# Mutating a minibinder against a Pseudomonadota metal-binding protein

The target is a metal-binding protein from Pseudomonadota.

Target sequence: MNRRNFIITSLGAAFLVRPALATPNQIEVFKAPTCGCCSAWVEHMVRAGFTVDARDVEQETLWSLKDRAGVTPELSSCHTAFIDGYFVEGHVPAGDIQRLLSERPDALGLTVPGMPIGSPGMEMGNQHDAYNTLLVLRNGSTAVFESHS

Starting binder: QSEEEVERELQRILEEELAEARKMGLSEEQIQEVIRAFEELRKMKHKVKSKRDMRMFFAKVRNELAYLIFLLAQ

Folding the sequences together gives this model.
């Protein structure tokens, strides 16, 4: 009679999941495939020293991502980025993002709603619309983070 | 959102963006290009299935037209 050796290989690998430390100034950008609006903004961010990972997603996926992040239609632009647990919506100046990361307020993120002329990636000679970068608070209200003119 | 309200909002968006286009000096031919782009975007409203996504669709229409106007004004 052959005794079968029953080898129970329980690889209870308690993987110590180390939090992946984000590379300083690494930003992940999501956009619809047909949207060309973010490329000049990405160049602006790269020139300011950020590492950019830009990714196309389906339109409905992008809308779901904005909804889950707390980017309402009134706050929305063409692309949505994430850095260090903050969202960055639209054509936000790199200096405002650098200030966000220095101050680290208790907030959801920053937005420049729409497509203001003169914002980074929307430059048109000497034409500049006045616009604000808004800080989006956890309750969904906003505060002016920086005024641009 | 009644159908009438959706059409009113889309028309309001178009009129506001056309005003910006004229302010930026777009030619009448370029204005017609913006209108054609609007009509193409507008066709997609029937594919939008929720009230939440309809509001996101309005924002998309505005942002797409604003970007086209920027490109044409270069």
């Amino acid at each position: 009679m052959n005794r079968r050796n029953f080898i129970i290989t329980s690889l209870g690998a308690a993987f110590l999941v180390r939090p992946a430390l984000a590379t300083p100034n690494q930003i992940e950008v999501f956009k619809a495939p047909t949207c060309g609006c973010c490329s000049a903004w990405v160049e602006h961010m790269v020139r300011a020293g950020f590492t950019v990972d830009a990714r196309d997603v389906e339109q409905e996926t992008l809308w779901s991502l904005k909804d889950r992040a707390g980017v309402t239609p009134e706050l929305s632009s063409c692309h949505t980025a994430f850095i260090d647990g903050y969202f960055v919506e639209g054509h936000v100046p790199a200096g405002d993002i650098q200030r966000l990361l220095s101050e680290r307020p208790d907030a959801l993120g920053l937005t420049v709603p729409g497509m203001p002329i003169g914002s980074p990636g929307m430059e048109m000679g000497n034409q500049h619309d006045a616009y604000n970068t808004l800080l989006v608070l956890r309750n969904g209200s906003t505060a002016v983070f920086e005024s641009h003119s | 959102q009644s159908e009438e309200e959706v059409e009113r909002e889309l028309q309001r968006i178009l009129e506001e963006e056309l005003a910006e286009a004229r302010k930026m000096g777009l030619s009448e031919e370029q204005i017609q290009e913006v209108i054609r782009a609007f009509e193409e975007l507008r066709k997609m409203k029937h594919k939008v299935k929720s009230k939440r996504d309809m509001r996101m669709f309005f924002a998309k229409v505005r942002n797409e037209l604003a970007y086209l106007i920027f490109l044409l004004a270069q």

Every structure and every change in binding described here is computed, not measured.

## Candidate 1: A59->L/Q74->G

Problem: Binder A59 grazes target P73 and S76, and binder Q74 grazes target E123. What does A59->L/Q74->G do?

Solution: It ranks worse than the start. L59 rests against target M115 and the binder sits differently, perhaps to accommodate the larger side chain, though neither mutation is tested alone.

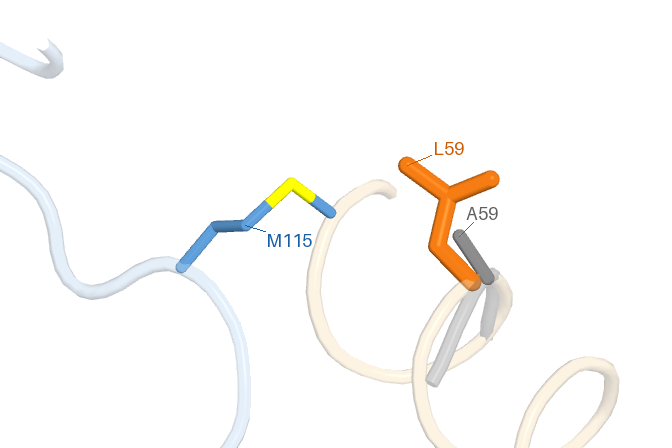
A59->L near target M115, with the old binder overlaid on the new pose, the old side chain gray, the new orange and the target blue. Dashes in these pictures mark polar contacts in a single prediction; only those that persist from model to model count as bonds in the text.

## Candidate 2: F57->Y/Y67->F

Problem: Binder F57 lies against target W63. Binder Y67 contacts target G36, C37, M115 and M122, and hydrogen-bonds to the G36 backbone. How does F57->Y/Y67->F fare?

Solution: Predicted affinity falls sharply, and no reliable binding arrangement emerges. Phenylalanine lacks the hydroxyl for that backbone bond, a plausible cause, although the hydroxyl added at 57 may also matter.

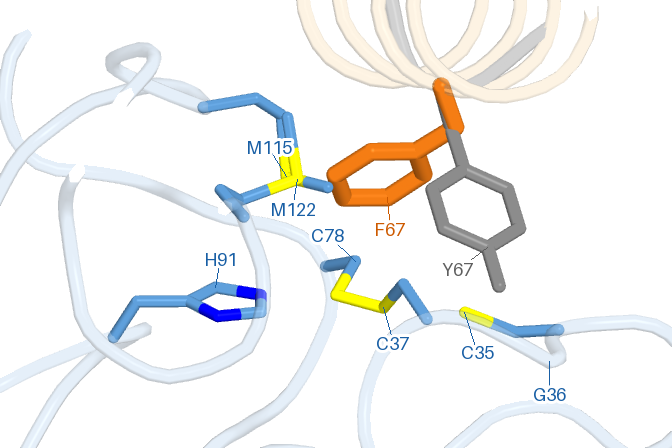
Y67->F, overlaid on the earlier pose near target G36, C37, M115 and M122.

## Candidate 3: A59->I/Y67->M

Problem: A59->I/Y67->M enlarges the alanine beside target P73 and replaces the ring beside target G36 with a flexible chain. What follows?

Solution: The candidate ranks far worse and cannot be placed with confidence. Methionine offers neither ring nor hydroxyl, and branched isoleucine may fit poorly too.

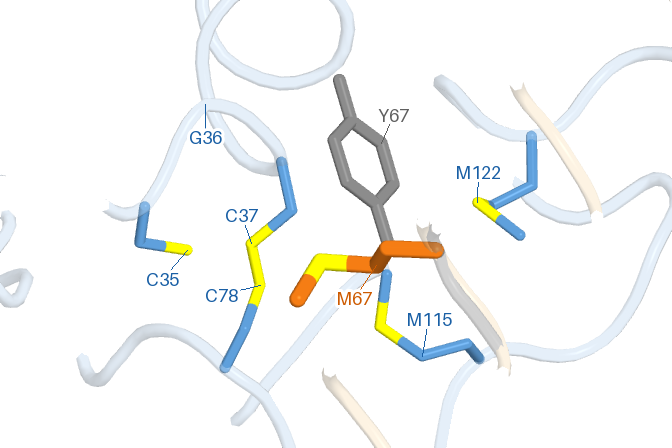
Y67->M, overlaid on the earlier pose near target G36, C37 and M115.

## Candidate 4: F57->I/Y67->F

Problem: F57->I/Y67->F removes the ring facing target W63 and the hydroxyl facing target G36. Does this help?

Solution: It underperforms badly in silico, with no dependable pose. Both candidates carrying F67 fare poorly, which casts suspicion on the missing hydroxyl, but both also alter F57.

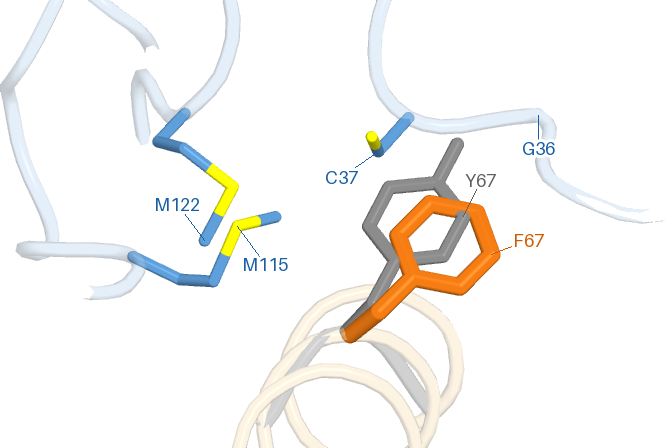
Y67->F, overlaid on the earlier pose beside target G36, C37, M115 and M122.

## Candidate 5: I31->L/K51->S

Problem: Binder I31 in helix 2 and K51 in helix 3 make no lasting target contact. What comes of I31->L/K51->S?

Solution: Predicted affinity rises, and both mutations carry forward in the best design so far. Neither new residue steadily touches the target, so contacts do not explain the gain.

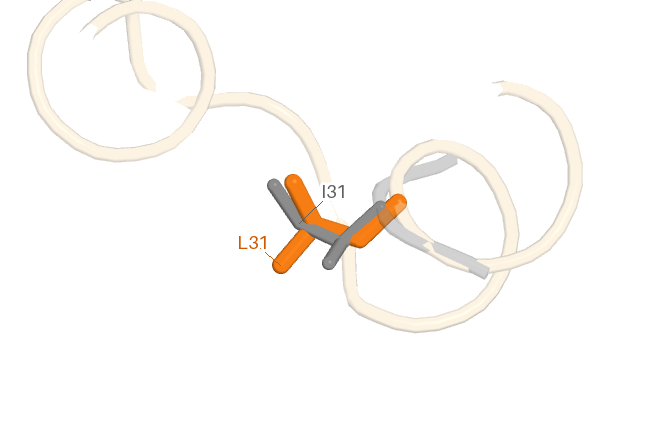
I31->L, with no target residue near enough to draw.

## Candidate 6: M24->F/E64->D/F70->L

Problem: Binder M24 and F70 both contact target I117 and M124, with F70 also reaching M122. Binder E64 skims target T34. How does M24->F/E64->D/F70->L compare?

Solution: It ranks far worse. F24 adds target Q127, but L70 loses I117, and binder A66 leaves target M115. Poorer coverage of this hydrophobic patch may be responsible, though the three effects are entangled.

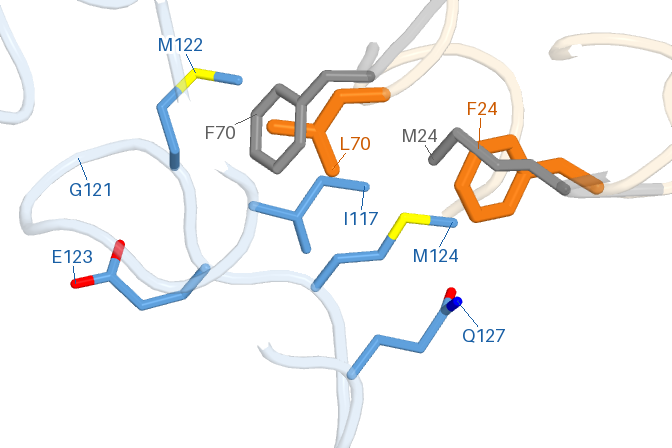
F70->L and M24->F near target I117, M122, M124 and Q127.

## Candidate 7: K47->L

Problem: Binder K47, in helix 2, has no steady partner on the target. What does K47->L change?

Solution: Predicted affinity is much lower. L47 meets target Q59, E60 and W63, but binder D53 and K60 lose their packing against W63, and binder M24 leaves target I117. The new contacts seem to displace more useful ones.

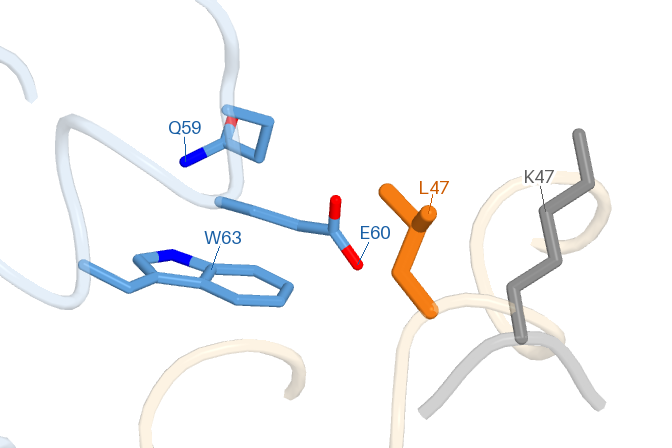
K47->L beside target Q59, E60 and W63.

## Candidate 8: Y67->W

Problem: Y67->W puts a larger ring in place of the tyrosine bonded to target G36. How does it rank?

Solution: It ranks far worse. W67 still touches target G36, C37, M115 and M122, but the backbone hydrogen bond disappears and binder F70 loses target I117. Aromatic packing alone appears insufficient here.

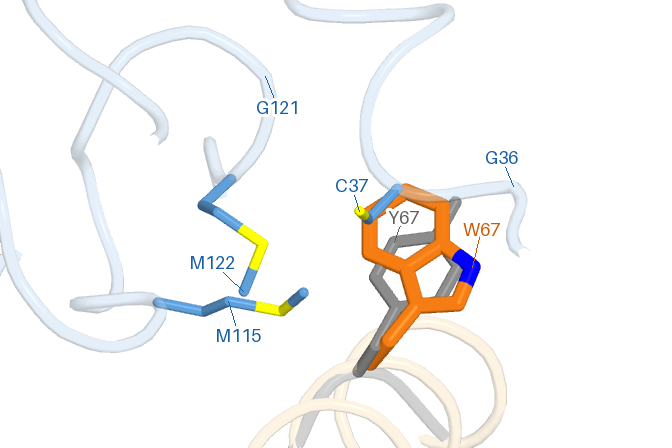
Y67->W among target G36, C37, M115 and M122.

## Candidate 9: R52->N

Problem: Binder R52, early in helix 3, forms a salt bridge with target D67. What is the effect of R52->N?

Solution: The mutation is computed to be strongly unfavorable, and the binder's placement becomes uncertain. Short, neutral asparagine cannot form that salt bridge, which probably anchors this end of the helix.

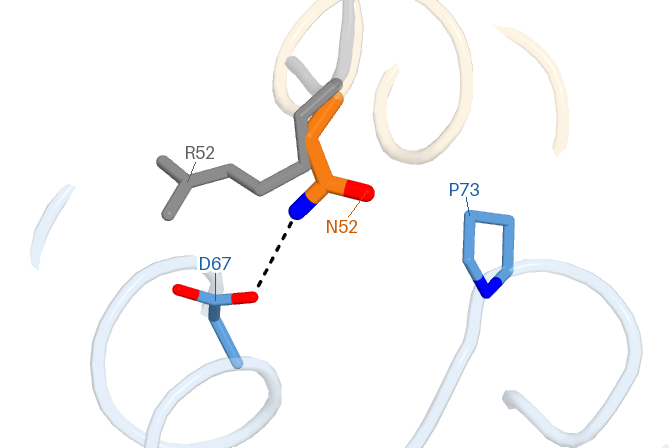
R52->N near target D67 and P73.

## Candidate 10: F70->Q

Problem: Binder F70 covers target I117, M122 and M124. What happens when F70->Q makes it polar?

Solution: Predicted affinity falls steeply. Q70 keeps I117 and M124 but misses M122, and binder M24 loses its hold on the patch. An amide is probably a poor partner for these greasy side chains.

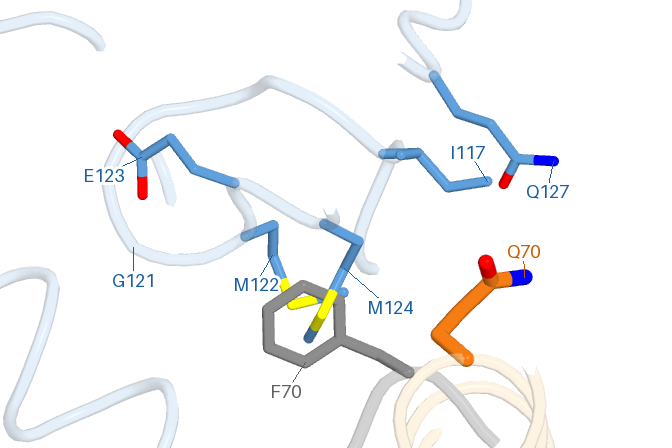
F70->Q beside target I117, M122 and M124.

## Candidate 11: M56->L

Problem: Binder M56 nestles among target W63, K66, T72 and P73. How does the similarly hydrophobic M56->L perform?

Solution: It underperforms heavily in silico, yielding no trustworthy pose. The site may need methionine's slender, flexible chain, which branched leucine cannot imitate.

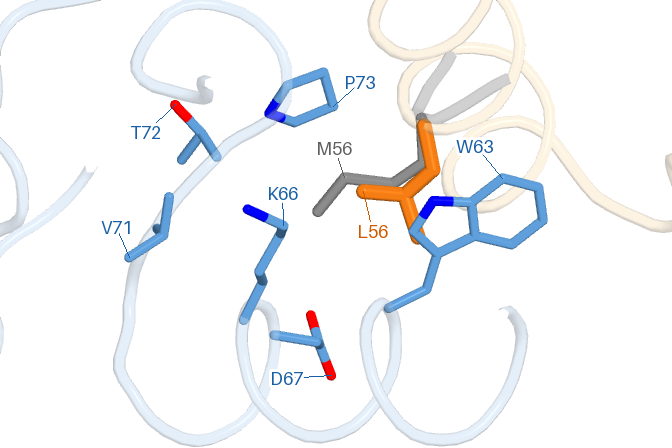
M56->L, overlaid on the earlier pose among target W63, K66, T72 and P73.

## Candidate 12: F70->L

Problem: F70->L, now alone, swaps the ring on target I117, M122 and M124 for a smaller hydrophobic group. What results?

Solution: Predicted affinity is far lower, and the complex is not modelled with confidence. The ring's breadth apparently matters as well as its hydrophobicity. This mutation could by itself account for candidate 6.

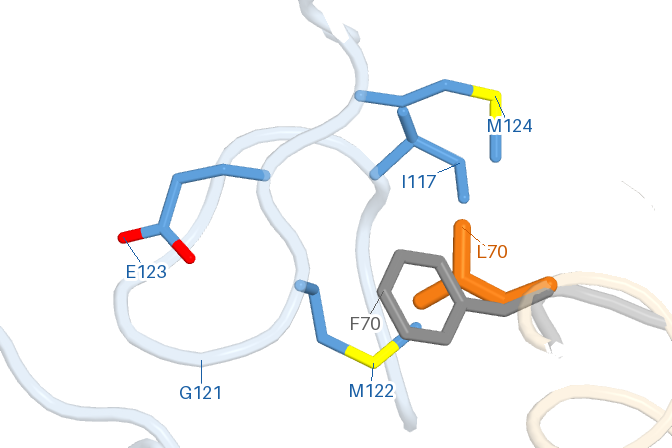
F70->L, overlaid on the earlier pose near target I117, M122 and M124.

## Candidate 13: K60->Q

Problem: Binder K60 hydrogen-bonds to target Q59 and leans on both Q59 and W63. What does removing its charge with K60->Q do?

Solution: It outperforms the best design so far in silico and takes its place. Q60 hydrogen-bonds to both target residues, while binder M44 and K47 reach target Q59 and E60, respectively. These gains may outweigh packing lost at target I117 and M124.

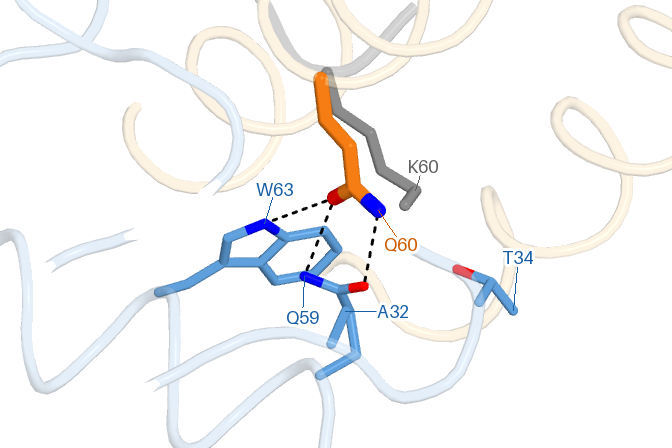
K60->Q beside target Q59 and W63.

## Candidate 14: M44->N/E64->Y/F70->M

Problem: Binder M44 now touches target Q59, binder E64 brushes target T34 and C35, and binder F70 spans the patch around target M122. How does M44->N/E64->Y/F70->M fare?

Solution: It ranks far worse, without a credible pose. Losing the F70 ring is a likely contributor, given candidates 10 and 12, but the other mutations may share the blame.

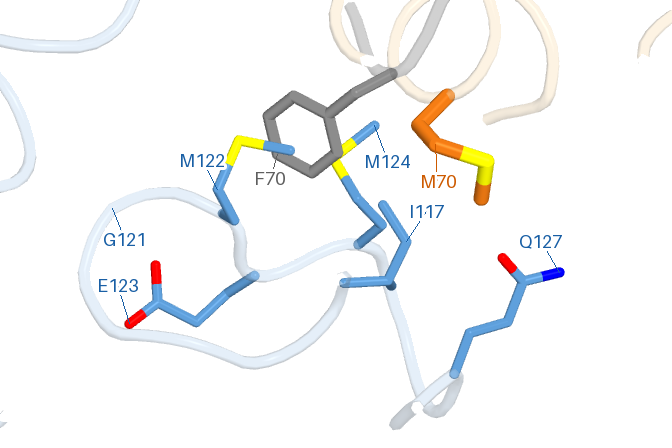
F70->M near target I117, M122 and M124.

## Candidate 15: M44->F/N63->R

Problem: Binder N63 hydrogen-bonds to the backbone of target S76 and contacts S77, G114 and M115. Binder M44 rests on target Q59. What if M44->F/N63->R enlarges both?

Solution: The pair is computed to be highly unfavorable. F44 keeps Q59 and R63 bonds to S76 and the S77 backbone, yet binder A66 leaves target M115 and binder Y67 loses its bond to target G36. The long arginine may be pushing its neighbors out of position.

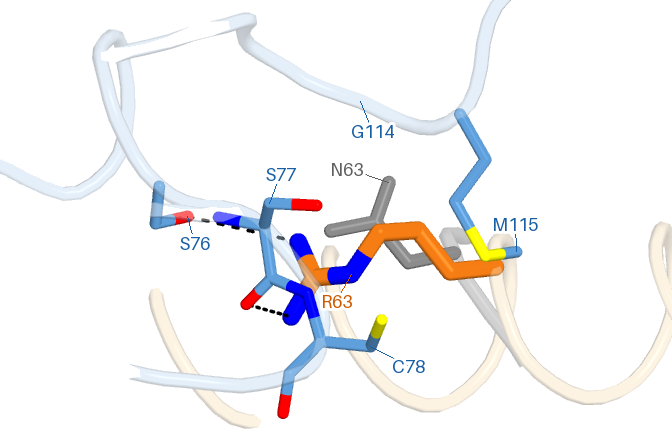
N63->R among target S76, S77, G114 and M115.

## Candidate 16: A59->V

Problem: Binder A59 only just reaches target P73 and S76. Does A59->V make a difference?

Solution: Predicted affinity is about unchanged, so alanine stays. V59 sits more snugly against both residues, but binder M44 and N63 lose target Q59 and S77, respectively. Gains and losses may cancel.

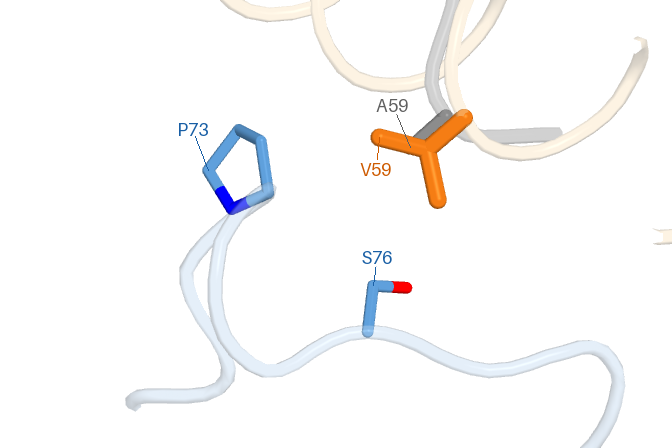
A59->V beside target P73 and S76.

## Candidate 17: V48->A/Q60->K/E64->D

Problem: Binder loop residue V48 contacts target W63, binder Q60 bonds to target Q59 and W63, and binder E64 skims target T34 and C35. Where does V48->A/Q60->K/E64->D rank?

Solution: It ranks better, and all three mutations carry forward. A48 only grazes W63, the restored K60 bonds to and lies against Q59, and D64 has no steady contact. These contacts do not explain the gain. Since glutamine beats lysine in candidate 13, the benefit may come from the shorter side chains at 48 and 64, or from the combination.

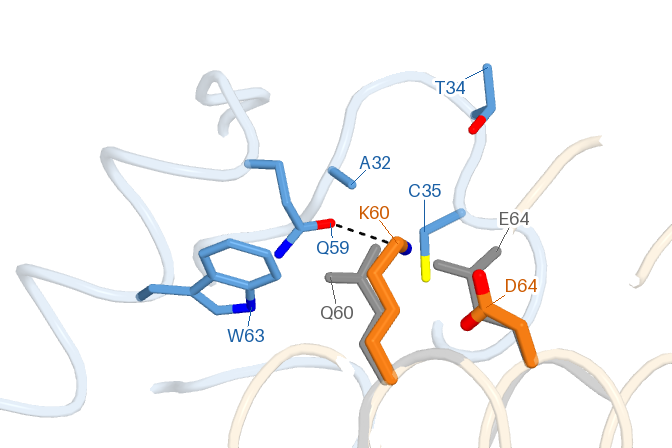
Q60->K and E64->D near target T34, C35, Q59 and W63.

## Candidate 18: Y67->I

Problem: Binder Y67 still bonds to target G36 and contacts C37, M115 and M122. What does Y67->I bring?

Solution: Predicted affinity falls a long way. The binder adopts another pose, with I67 against target S76 and S77. This suggests that tyrosine helps set the binder's orientation.

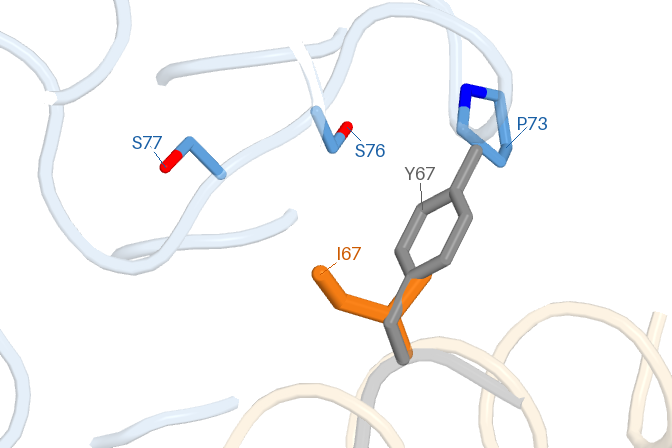
Y67->I near target P73, S76 and S77, with the old binder overlaid on the new pose.

## Candidate 19: F57->E/A59->I/Y67->I

Problem: F57->E/A59->I/Y67->I alters the binder residues facing target W63, P73 and G36, respectively. How does the combination perform?

Solution: It underperforms severely in silico and finds no convincing placement. Y67->I is already costly alone, and a charge in place of the ring against W63 may add to the penalty.

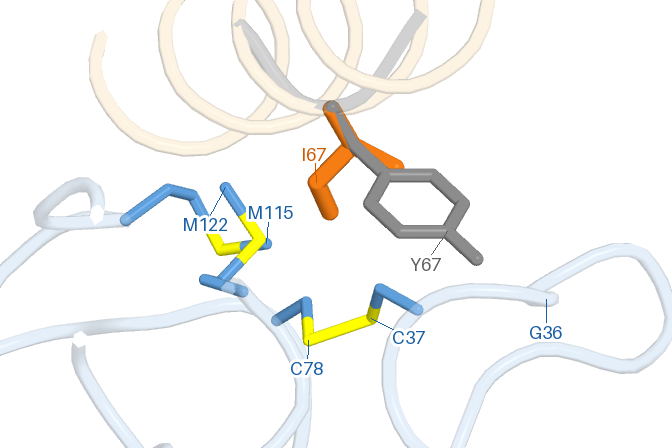
Y67->I, overlaid on the earlier pose near target G36, C37, M115 and M122.

## The resulting design

Candidate 17 is the overall best. It differs from the start by I31->L/V48->A/K51->S/E64->D, ranks far better, and has a confidently predicted interface.

Final binder: QSEEEVERELQRILEEELAEARKMGLSEEQLQEVIRAFEELRKMKHKAKSSRDMRMFFAKVRNDLAYLIFLLAQ

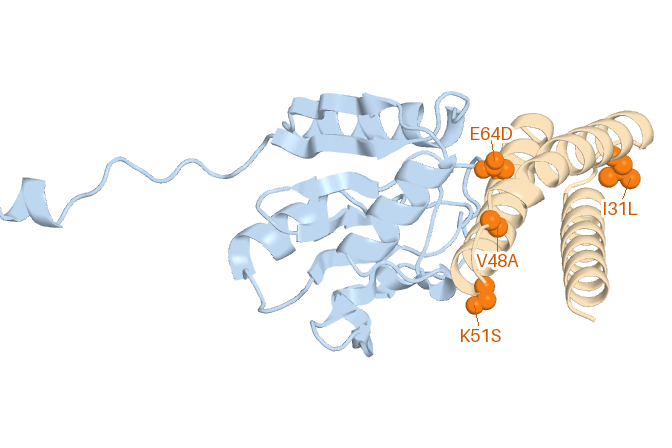
The final complex, with the target pale blue, the binder pale orange and side chains that differ from the start as orange spheres.

## What this target wants from a binder

The predictions favor an interface carried by binder helix 3. They prefer arginine at 52 to pair with target D67, and flexible methionine at 56 between target W63 and P73. Further along, they favor tyrosine at 67, which both packs and bonds to the target G36 backbone, and phenylalanine at 70 across target I117, M122 and M124. Every replacement tried at these four positions ranks far worse, even the conservative ones.

In support, binder F57 lies on target W63, though it is never mutated alone, and binder K47 and R55 form salt bridges with target E60 and E74. Position 60 suits lysine or glutamine bonded to target Q59, and position 59 accepts alanine or valine.

The predictions disfavor new contacts that come at the expense of established ones, as with K47->L and M44->F/N63->R. The favorable mutations that remain in the final design all lie at the rim of the interface or away from it, leaving its central side chains intact.